The target was a HEAT repeat-containing protein from Bacteroidota, with this sequence: MDKYLTDLVERMSDTSDQILRAGFDGSRTISWNALREAEKINNITFIPQLISLIDSEMNKKKRSKAYFLLGHIAKNTNNFEALSYLIARINKESDKYIISSLLERIASIKKPLGTDLQPLLQATRSEKWLIRHSAIQSLSNTSDNLAETALINIIDNTDDPYDLTYSNATLNTIGTSIAIPFLEKHLKSKKRDVKNSAQYAIDEIKKRIKTQKDTYGLGS

The starting minibinder had this sequence: MSESKEKLFEKIEQYIDGDDASDRLREIIEDEDLEQLEKFLFANGIDVDEIEDLMAIAAAVYADD

This is the structural model for those sequences.
Amino acid sequence: MDKYLTDLVERMSDTSDQILRAGFDGSRTISWNALREAEKINNITFIPQLISLIDSEMNKKKRSKAYFLLGHIAKNTNNFEALSYLIARINKESDKYIISSLLERIASIKKPLGTDLQPLLQATRSEKWLIRHSAIQSLSNTSDNLAETALINIIDNTDDPYDLTYSNATLNTIGTSIAIPFLEKHLKSKKRDVKNSAQYAIDEIKKRIKTQKDTYGLGS
Amino acid sequence: MSESKEKLFEKIEQYIDGDDASDRLREIIEDEDLEQLEKFLFANGIDVDEIEDLMAIAAAVYADD
């Protein structure tokens, strides 16, 4: 494995300078700086090396840092192989923080049509709220109507205000006019976050429709 | 709050904005409610890997009190 890559992953896990105290900005720790460096990497030759590392690494913390780096490379390069690999790892992990972290990485990656969304869709039904809500967010950055359909089914069938709020927020970014009637049902909610997230999603969907009409001259 | 809880509060406050959020965080920490703390951290957009580390710190603080 490339020496820079090995060193970066080790620095991302460094705890030697961490301080538990008020007012200290964590931005100056070795691991904080390494994470910020990792977010900017776009070298696709690291992808096979990170996959090989993840496949053999037994330490979950080191594996999690490899997922962080692989996820950002995938985001920065729109790399379908890396995205597909991350999605396939969801069902091979058992720790809720690892699974939720994978879902968080996937949320920010552009998902072209043909991406296998089934592991994401299954995770939206998790009994563990951390996984479930991360999975709801992971349906971002796609135009596949399976994602919108799943989110509509959630908001039409749940009373949980967190399931509603996070689903409304995801529909905010990917929803179409099809979602609007279902979002409108929550505008009278007594839960402020449910009502507000539903209204914000409707407003953003309407803005996208108007922008598309203006851009393509479909107007009026 | 104990000295340990105050340090935990100050550590987490670095990640959040606003007096309402800070007031809610104080209530959650004082109540030692780990589930509400985890939900609060997630709702405030803290990276899940950092959430795990903060939860470990919180559990250690509460075990010592």
């Amino acid at each position: 494995m490339d020496k820079y890559l090995t060193d970066l992953v080790e620095r991302m896990s460094d705890t030697s300078d961490q301080i538990l105290r008020a007012g200290f900005d964590g931005s100056r720790t070795i691991s904080w700086n390494a994470l910020r460096e990792a977010e900017k990497i776009n070298n696709i030759t690291f992808i096979p090396q990170l996959i090989s590392l993840i496949d053999s690494e037994m330490n979950k913390k080191k594996r999690s840092k490899a997922y962080f780096l692989l996820g950002h490379i995938a985001k920065n390069t729109n790399n379908f192989e890396a995205l597909s690999y991350l999605i396939a790892r969801i069902n091979k992990e058992s720790d809720k923080y690892i699974i939720s972290s994978l879902l968080e990485r996937i949320a920010s990656i552009k998902k072209p049509l043909g991406t296998d969304l089934q592991p994401l869709l299954q995770a939206t039904r998790s009994e563990k709220w951390l996984i479930r809500h991360s999975a709801i967010q992971s349906l971002s950055n796609t135009s596949d109507n399976l994602a919108e359909t799943a989110l509509i089914n959630i908001i039409d069938n749940t009373d949980d205000p967190y399931d509603l709020t996070y689903s409304n927020a995801t529909l905010n970014t990917i929803g179409t006019s099809i979602a609007i009637p279902f979002l409108e049902k929550h505008l009278k909610s007594k839960k402020r976050d449910v009502k507000n997230s539903a209204q914000y999603a409707i407003d953003e969907i309407k803005k996208r429709i108007k922008t598309q009409k203006d851009t393509y001259g479909l107007g009026s | 709050m104990s000295e340990s809880k105050e340090k935990l509060f100050e550590k987490i406050e670095q990640y959040i904005d606003g007096d309402d959020a800070s007031d809610r965080l104080r209530e959650i920490i004082e109540d030692e409610d780990l589930e509400q703390l985890e939900k609060f951290l997630f709702a405030n957009g803290i990276d899940v890997d950092e959430i795990e580390d903060l939860m470990a710190i919180a559990a250690a603080v509460y075990a010592d009190d």

Every structure and binding effect described here was computed, and none was measured in a laboratory.

The first round put glutamine in place of the binder's Glu38, isoleucine in place of Ala43 and glutamate in place of Met55. Against the parent, meaning the best design so far, predicted binding was far weaker. Glu38, in helix 3, had formed a salt bridge with target Lys96, hydrogen-bonded to Tyr97 and rested against Tyr97 and Trp129. Binder Ala43 and Met55 had only grazed the target. The variant could not be placed reliably, and no single edit could be blamed.

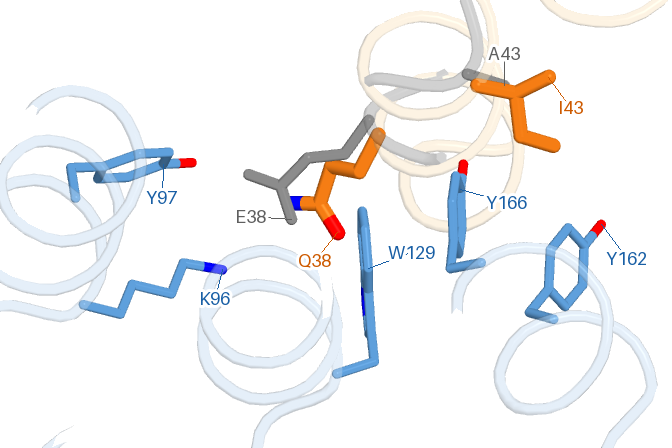
Glutamine in place of Glu38 and isoleucine in place of Ala43, overlaid on the parent's pose near target Lys96, Tyr97 and Tyr166, with old side chains gray, new ones orange and target residues blue. The close-ups each come from a single predicted structure, whose polar contacts are dashed; the text goes by what most predictions agree on, which may be fewer bonds.

Round two tried glutamate in place of Ile51, in helix 4. Per the model, this probably impaired recognition severely. Ile51 had only brushed target Tyr97, yet the variant had no dependable binding arrangement. So light a contact hardly explained the result, though a charge may have been costly in a hydrophobic spot.

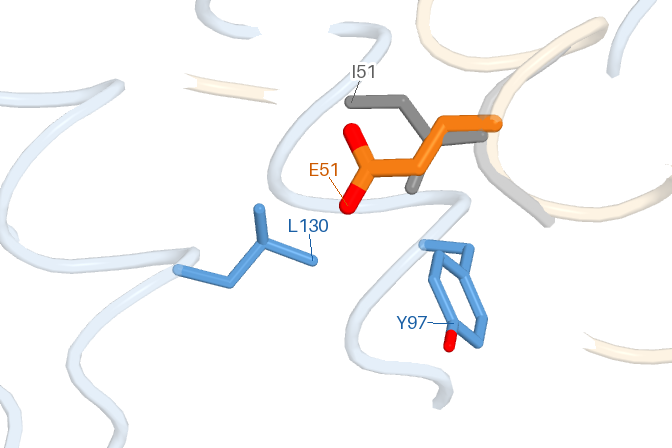
Glutamate in place of Ile51, overlaid on the parent's pose beside target Tyr97 and Leu130.

With serine in place of Glu52, also in helix 4, binding was expected to weaken. Serine still touched target Tyr97 and removed a like charge near Asp95, but gave up salt bridges to Lys60 and Lys61. Binder Gln14 also lost its hydrogen bond to the backbone of target Phe24. The small side chain apparently offered too little in return.

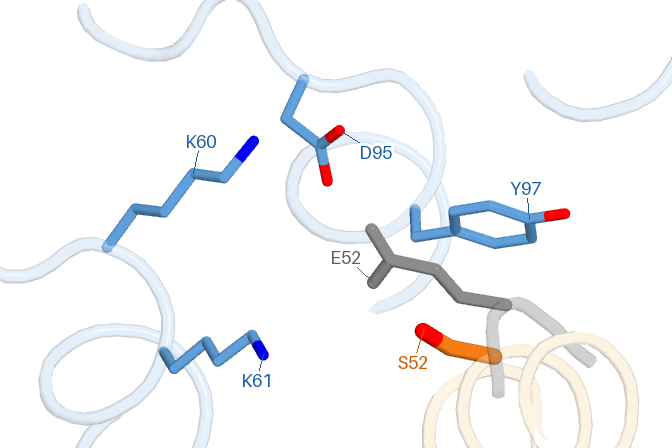
Serine in place of Glu52, with target Lys60, Lys61, Asp95 and Tyr97.

Next came isoleucine in place of Lys7, in helix 1, and in the prediction it seemed to help. Lysine had scarcely reached target Leu20, whereas isoleucine settled against both Leu20 and Arg21. A branched hydrocarbon plausibly suited the nonpolar parts of that loop, even though binder Glu52 lost its bridge to target Lys61. This variant became the parent.

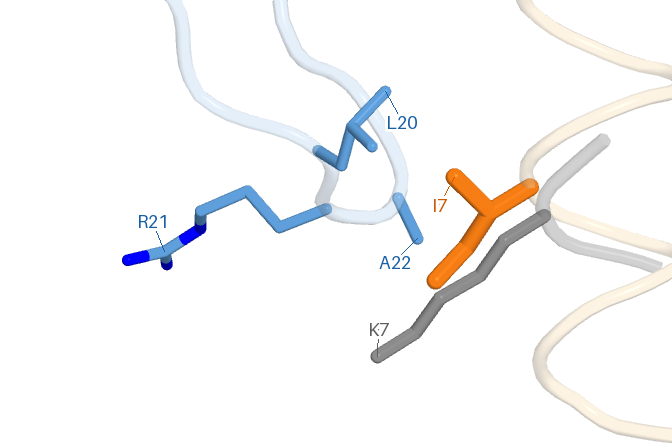
Isoleucine in place of Lys7, with target Leu20, Arg21 and Ala22.

Round five combined valine in place of Ile7, lysine in place of Val48 and arginine in place of Glu52. In modelled binding, the advantage went heavily to the parent. Valine lost target Arg21, and Lys48, in helix 4, lost target Tyr97. Binder Asp47 also lost its salt bridge to target Arg105. The new lysine and arginine paired with target Glu104 and Asp95, respectively, but matching those charges evidently did not compensate.

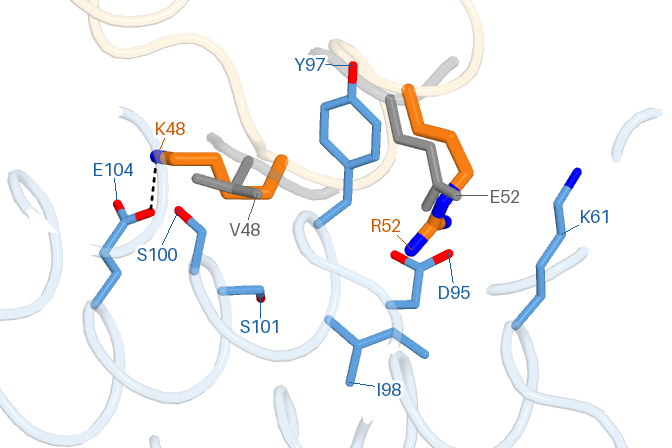
Lysine in place of Val48 and arginine in place of Glu52, with target Asp95, Tyr97 and Glu104.

For leucine in place of Ile57, in helix 4, the computed effect on binding was essentially null. Both hydrophobic side chains leaned on target Leu20. The bridge from binder Glu52 to target Lys61 returned without evident benefit, and the parent was kept.

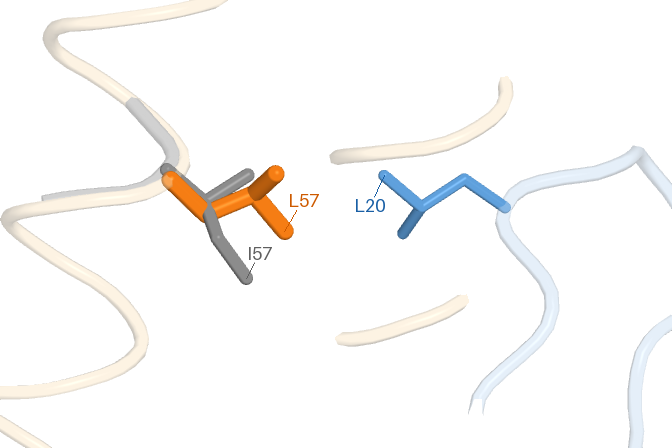
Leucine in place of Ile57, with target Leu20.

Round seven brought isoleucine in place of Lys11, valine in place of Glu38 and glutamate in place of Asp47. Predicted binding was much weaker than the parent's. The binder shifted, and its loop residue 47 left target Arg105 for Leu35, Ser64, Lys65 and Phe68. Valine touched target Trp129 and Leu130 but could not make the polar links to Lys96 and Tyr97. Binder positions 7 and 11 both let go of target Leu20. The new contacts apparently could not replace the old.

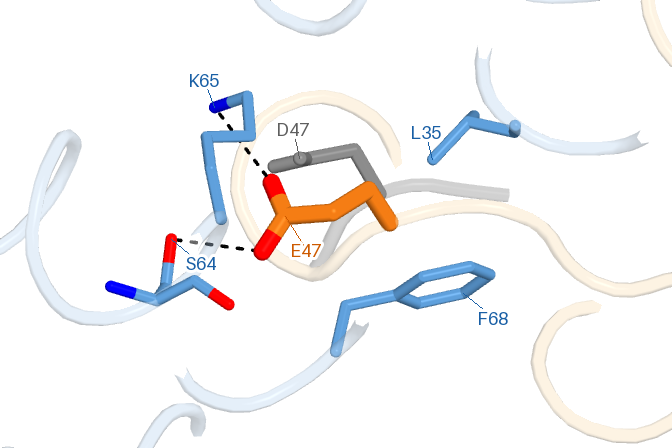
Glutamate in place of Asp47, with the parent overlaid on the new pose near target Leu35, Ser64, Lys65 and Phe68.

Then came leucine in place of Lys39, tyrosine in place of Val48 and threonine in place of Asp49. According to the model, these probably damaged recognition badly. Lys39 had lain against target Trp129 and Tyr162, Val48 had nestled among target Tyr97, Ser100, Ser101 and Glu104, and Asp49 had hydrogen-bonded to target Ser64 and Ser101. No trustworthy placement emerged, so crowding by tyrosine was only one possible cause.

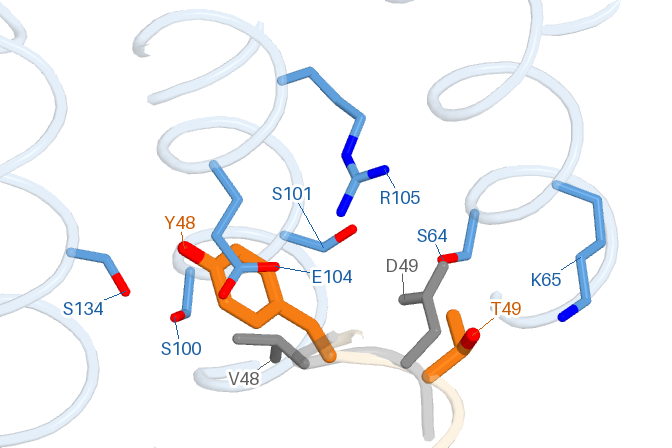
Tyrosine in place of Val48 and threonine in place of Asp49, overlaid on the parent's pose near target Ser64, Ser100, Ser101 and Glu104.

When proline was introduced in place of Glu52, binding was predicted to weaken sharply. Contact with target Tyr97 survived, but the bridge to Lys60 went, and binder Lys39 slipped off target Tyr162. Proline lacks the backbone hydrogen that helices use for bonding, so it may also have disturbed helix 4.

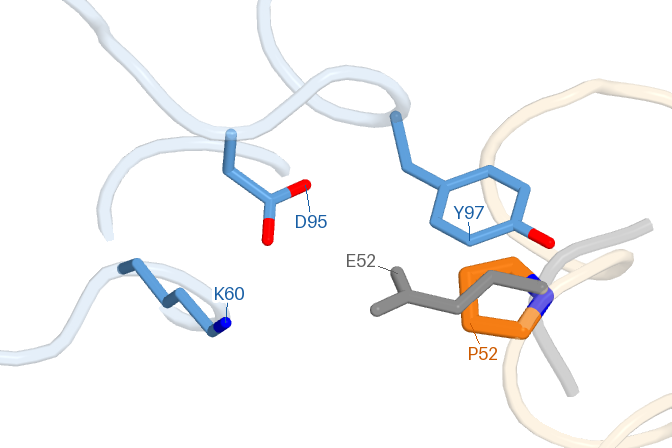
Proline in place of Glu52, with target Lys60, Asp95 and Tyr97.

Lysine in place of Glu10, in helix 1, seemed to do nothing to computed binding. Glutamate had touched target Ala22 and hydrogen-bonded to the backbone of Gly23. Lysine made no lasting contact, and binder Ile57 came away from target Leu20. Those contacts therefore looked dispensable, but the edit was not carried forward.

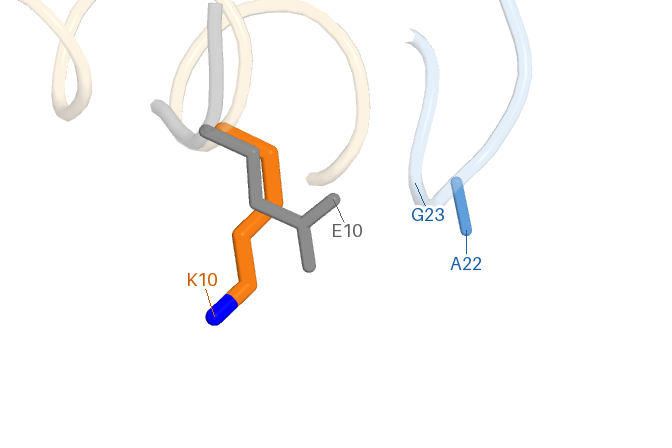
Lysine in place of Glu10, with target Ala22 and Gly23.

Round eleven put leucine in place of Glu10, tyrosine in place of Asp49 and leucine in place of Glu52. The parent held a large advantage in predicted binding. Leu10 had no stable partner, Tyr49 traded hydrogen bonds for packing against target Ser64 and Phe68, and Leu52 kept only target Tyr97. The binder shifted, and its Asp53 lost a bridge to target Lys61. Removing acids beside these serines and lysines may have been costly, although the edits were not separated.

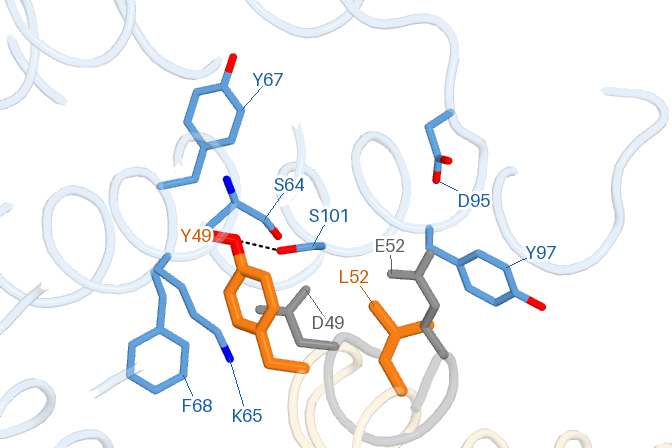
Tyrosine in place of Asp49 and leucine in place of Glu52, with target Ser64, Phe68, Tyr97 and Ser101.

For methionine in place of Glu38, the computed effect was strongly unfavorable. The model could no longer position the binder with confidence. Methionine has similar reach but cannot reproduce the salt bridge to target Lys96 and is a poor hydrogen-bond partner for Tyr97. This lone edit suggested that glutamate's polar chemistry mattered, consistent with the rounds involving glutamine and valine there.

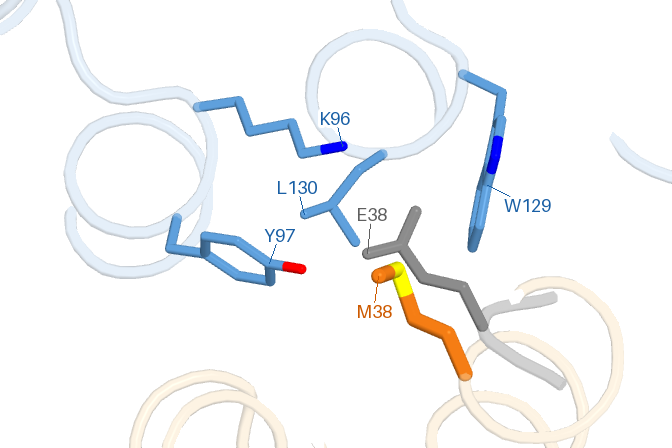
Methionine in place of Glu38, overlaid on the parent's pose near target Lys96, Tyr97 and Trp129.

Phenylalanine in place of Val48 gave far weaker modelled binding than the parent. The binder adopted a different pose, with the ring against target Tyr97 and Ile98. Valine's contacts with target Ser100, Ser101 and Glu104 were gone, including a hydrogen bond from the binder's backbone. The site probably lacked room, which would also fit the rounds involving lysine and tyrosine there.

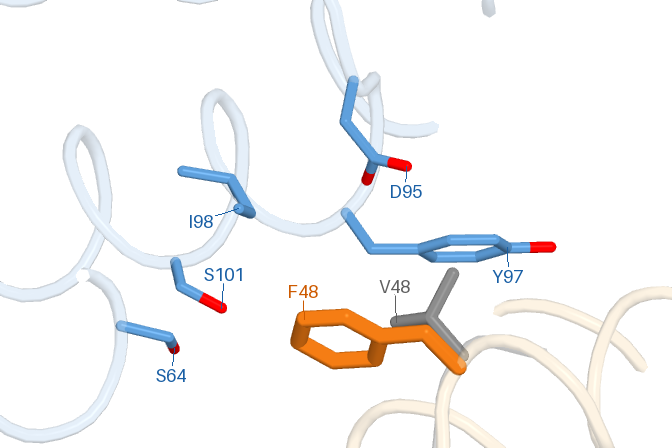
Phenylalanine in place of Val48, with the parent overlaid on the new pose near target Tyr97, Ile98 and Ser101.

Round fourteen combined arginine in place of Lys11, arginine in place of Lys39 and lysine in place of Ala60. Per the model, the set probably enhanced recognition. Lys11 had touched target Leu20, whereas arginine hydrogen-bonded to the backbone of target Ile19 and lay against Phe24. Binder Arg39 kept target Trp129 and Tyr162 as partners, and binder position 60 made no persistent contact before or after. Arginine's flat, hydrogen-donating tip plausibly suited backbone carbonyls and aromatic rings, but no edit could be credited alone. All three entered the new parent.

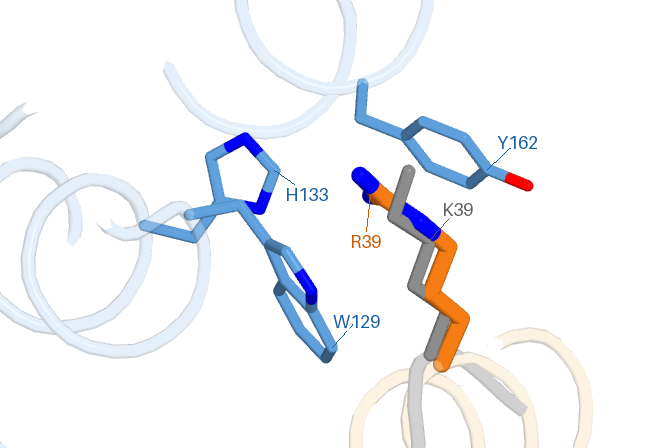
Arginine in place of Lys39, with target Trp129, His133 and Tyr162.

With tryptophan in place of Glu52, binding was expected to stay about the same. The salt bridge to target Lys60 disappeared, as did the like charge near Asp95, while the ring spread across Lys60, Lys61, Tyr97 and Ile98. Broader packing apparently repaid the lost bridge, as serine and proline had not. The parent kept its glutamate.

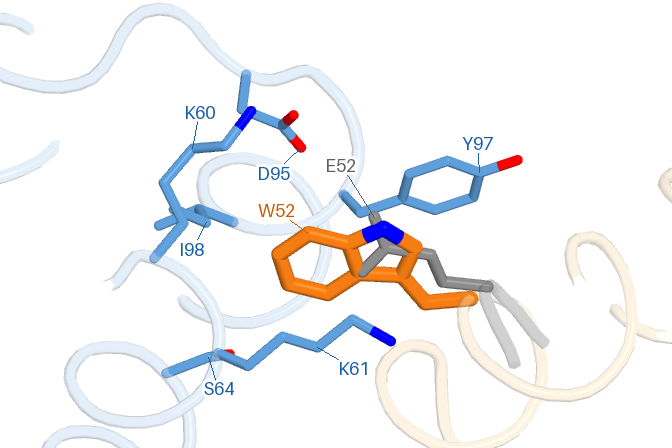
Tryptophan in place of Glu52, with target Lys60, Lys61, Tyr97 and Ile98.

The best design overall came from round fourteen and carried Ile7, Arg11, Arg39 and Lys60. It was predicted to bind far better than the start, with a confidently modelled interface, and had this sequence: MSESKEILFERIEQYIDGDDASDRLREIIEDEDLEQLERFLFANGIDVDEIEDLMAIAAKVYADD

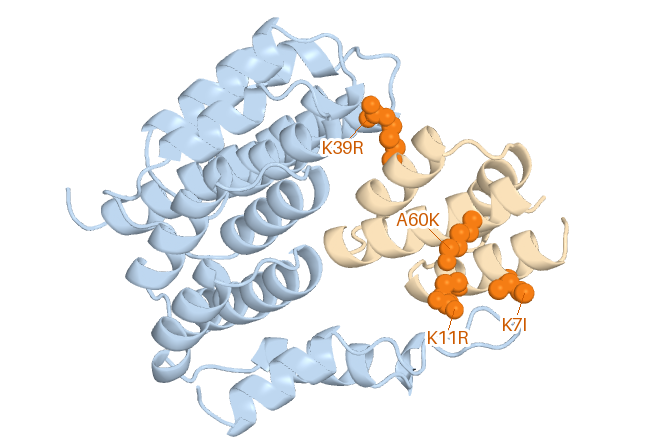
The whole final complex, with the target pale blue, the binder pale orange and side chains that differ from the start as orange spheres.

So what did this target want? Along its loop from Ile19 to Phe24, the predictions favored hydrophobic isoleucine at binder position 7 and, as part of a combination, arginine at 11. In helix 3 they favored glutamate at 38, facing target Lys96 and Tyr97, and retained a long, positive side chain at 39, against target Trp129 and Tyr162. Binder Phe42 packed broadly nearby but was never edited.

Around helix 4, the predictions favored compact valine at 48 and isoleucine over glutamate at 51. The acids at 47 and 49 looked worth keeping, though they were changed only in combinations. Position 52 accepted either a salt-bridging glutamate or a broadly packing tryptophan, while 10 and 57 each tolerated a swap. The things to avoid were an uncharged residue at 38, bulk at 48, an acid at 51, and serine or proline at 52.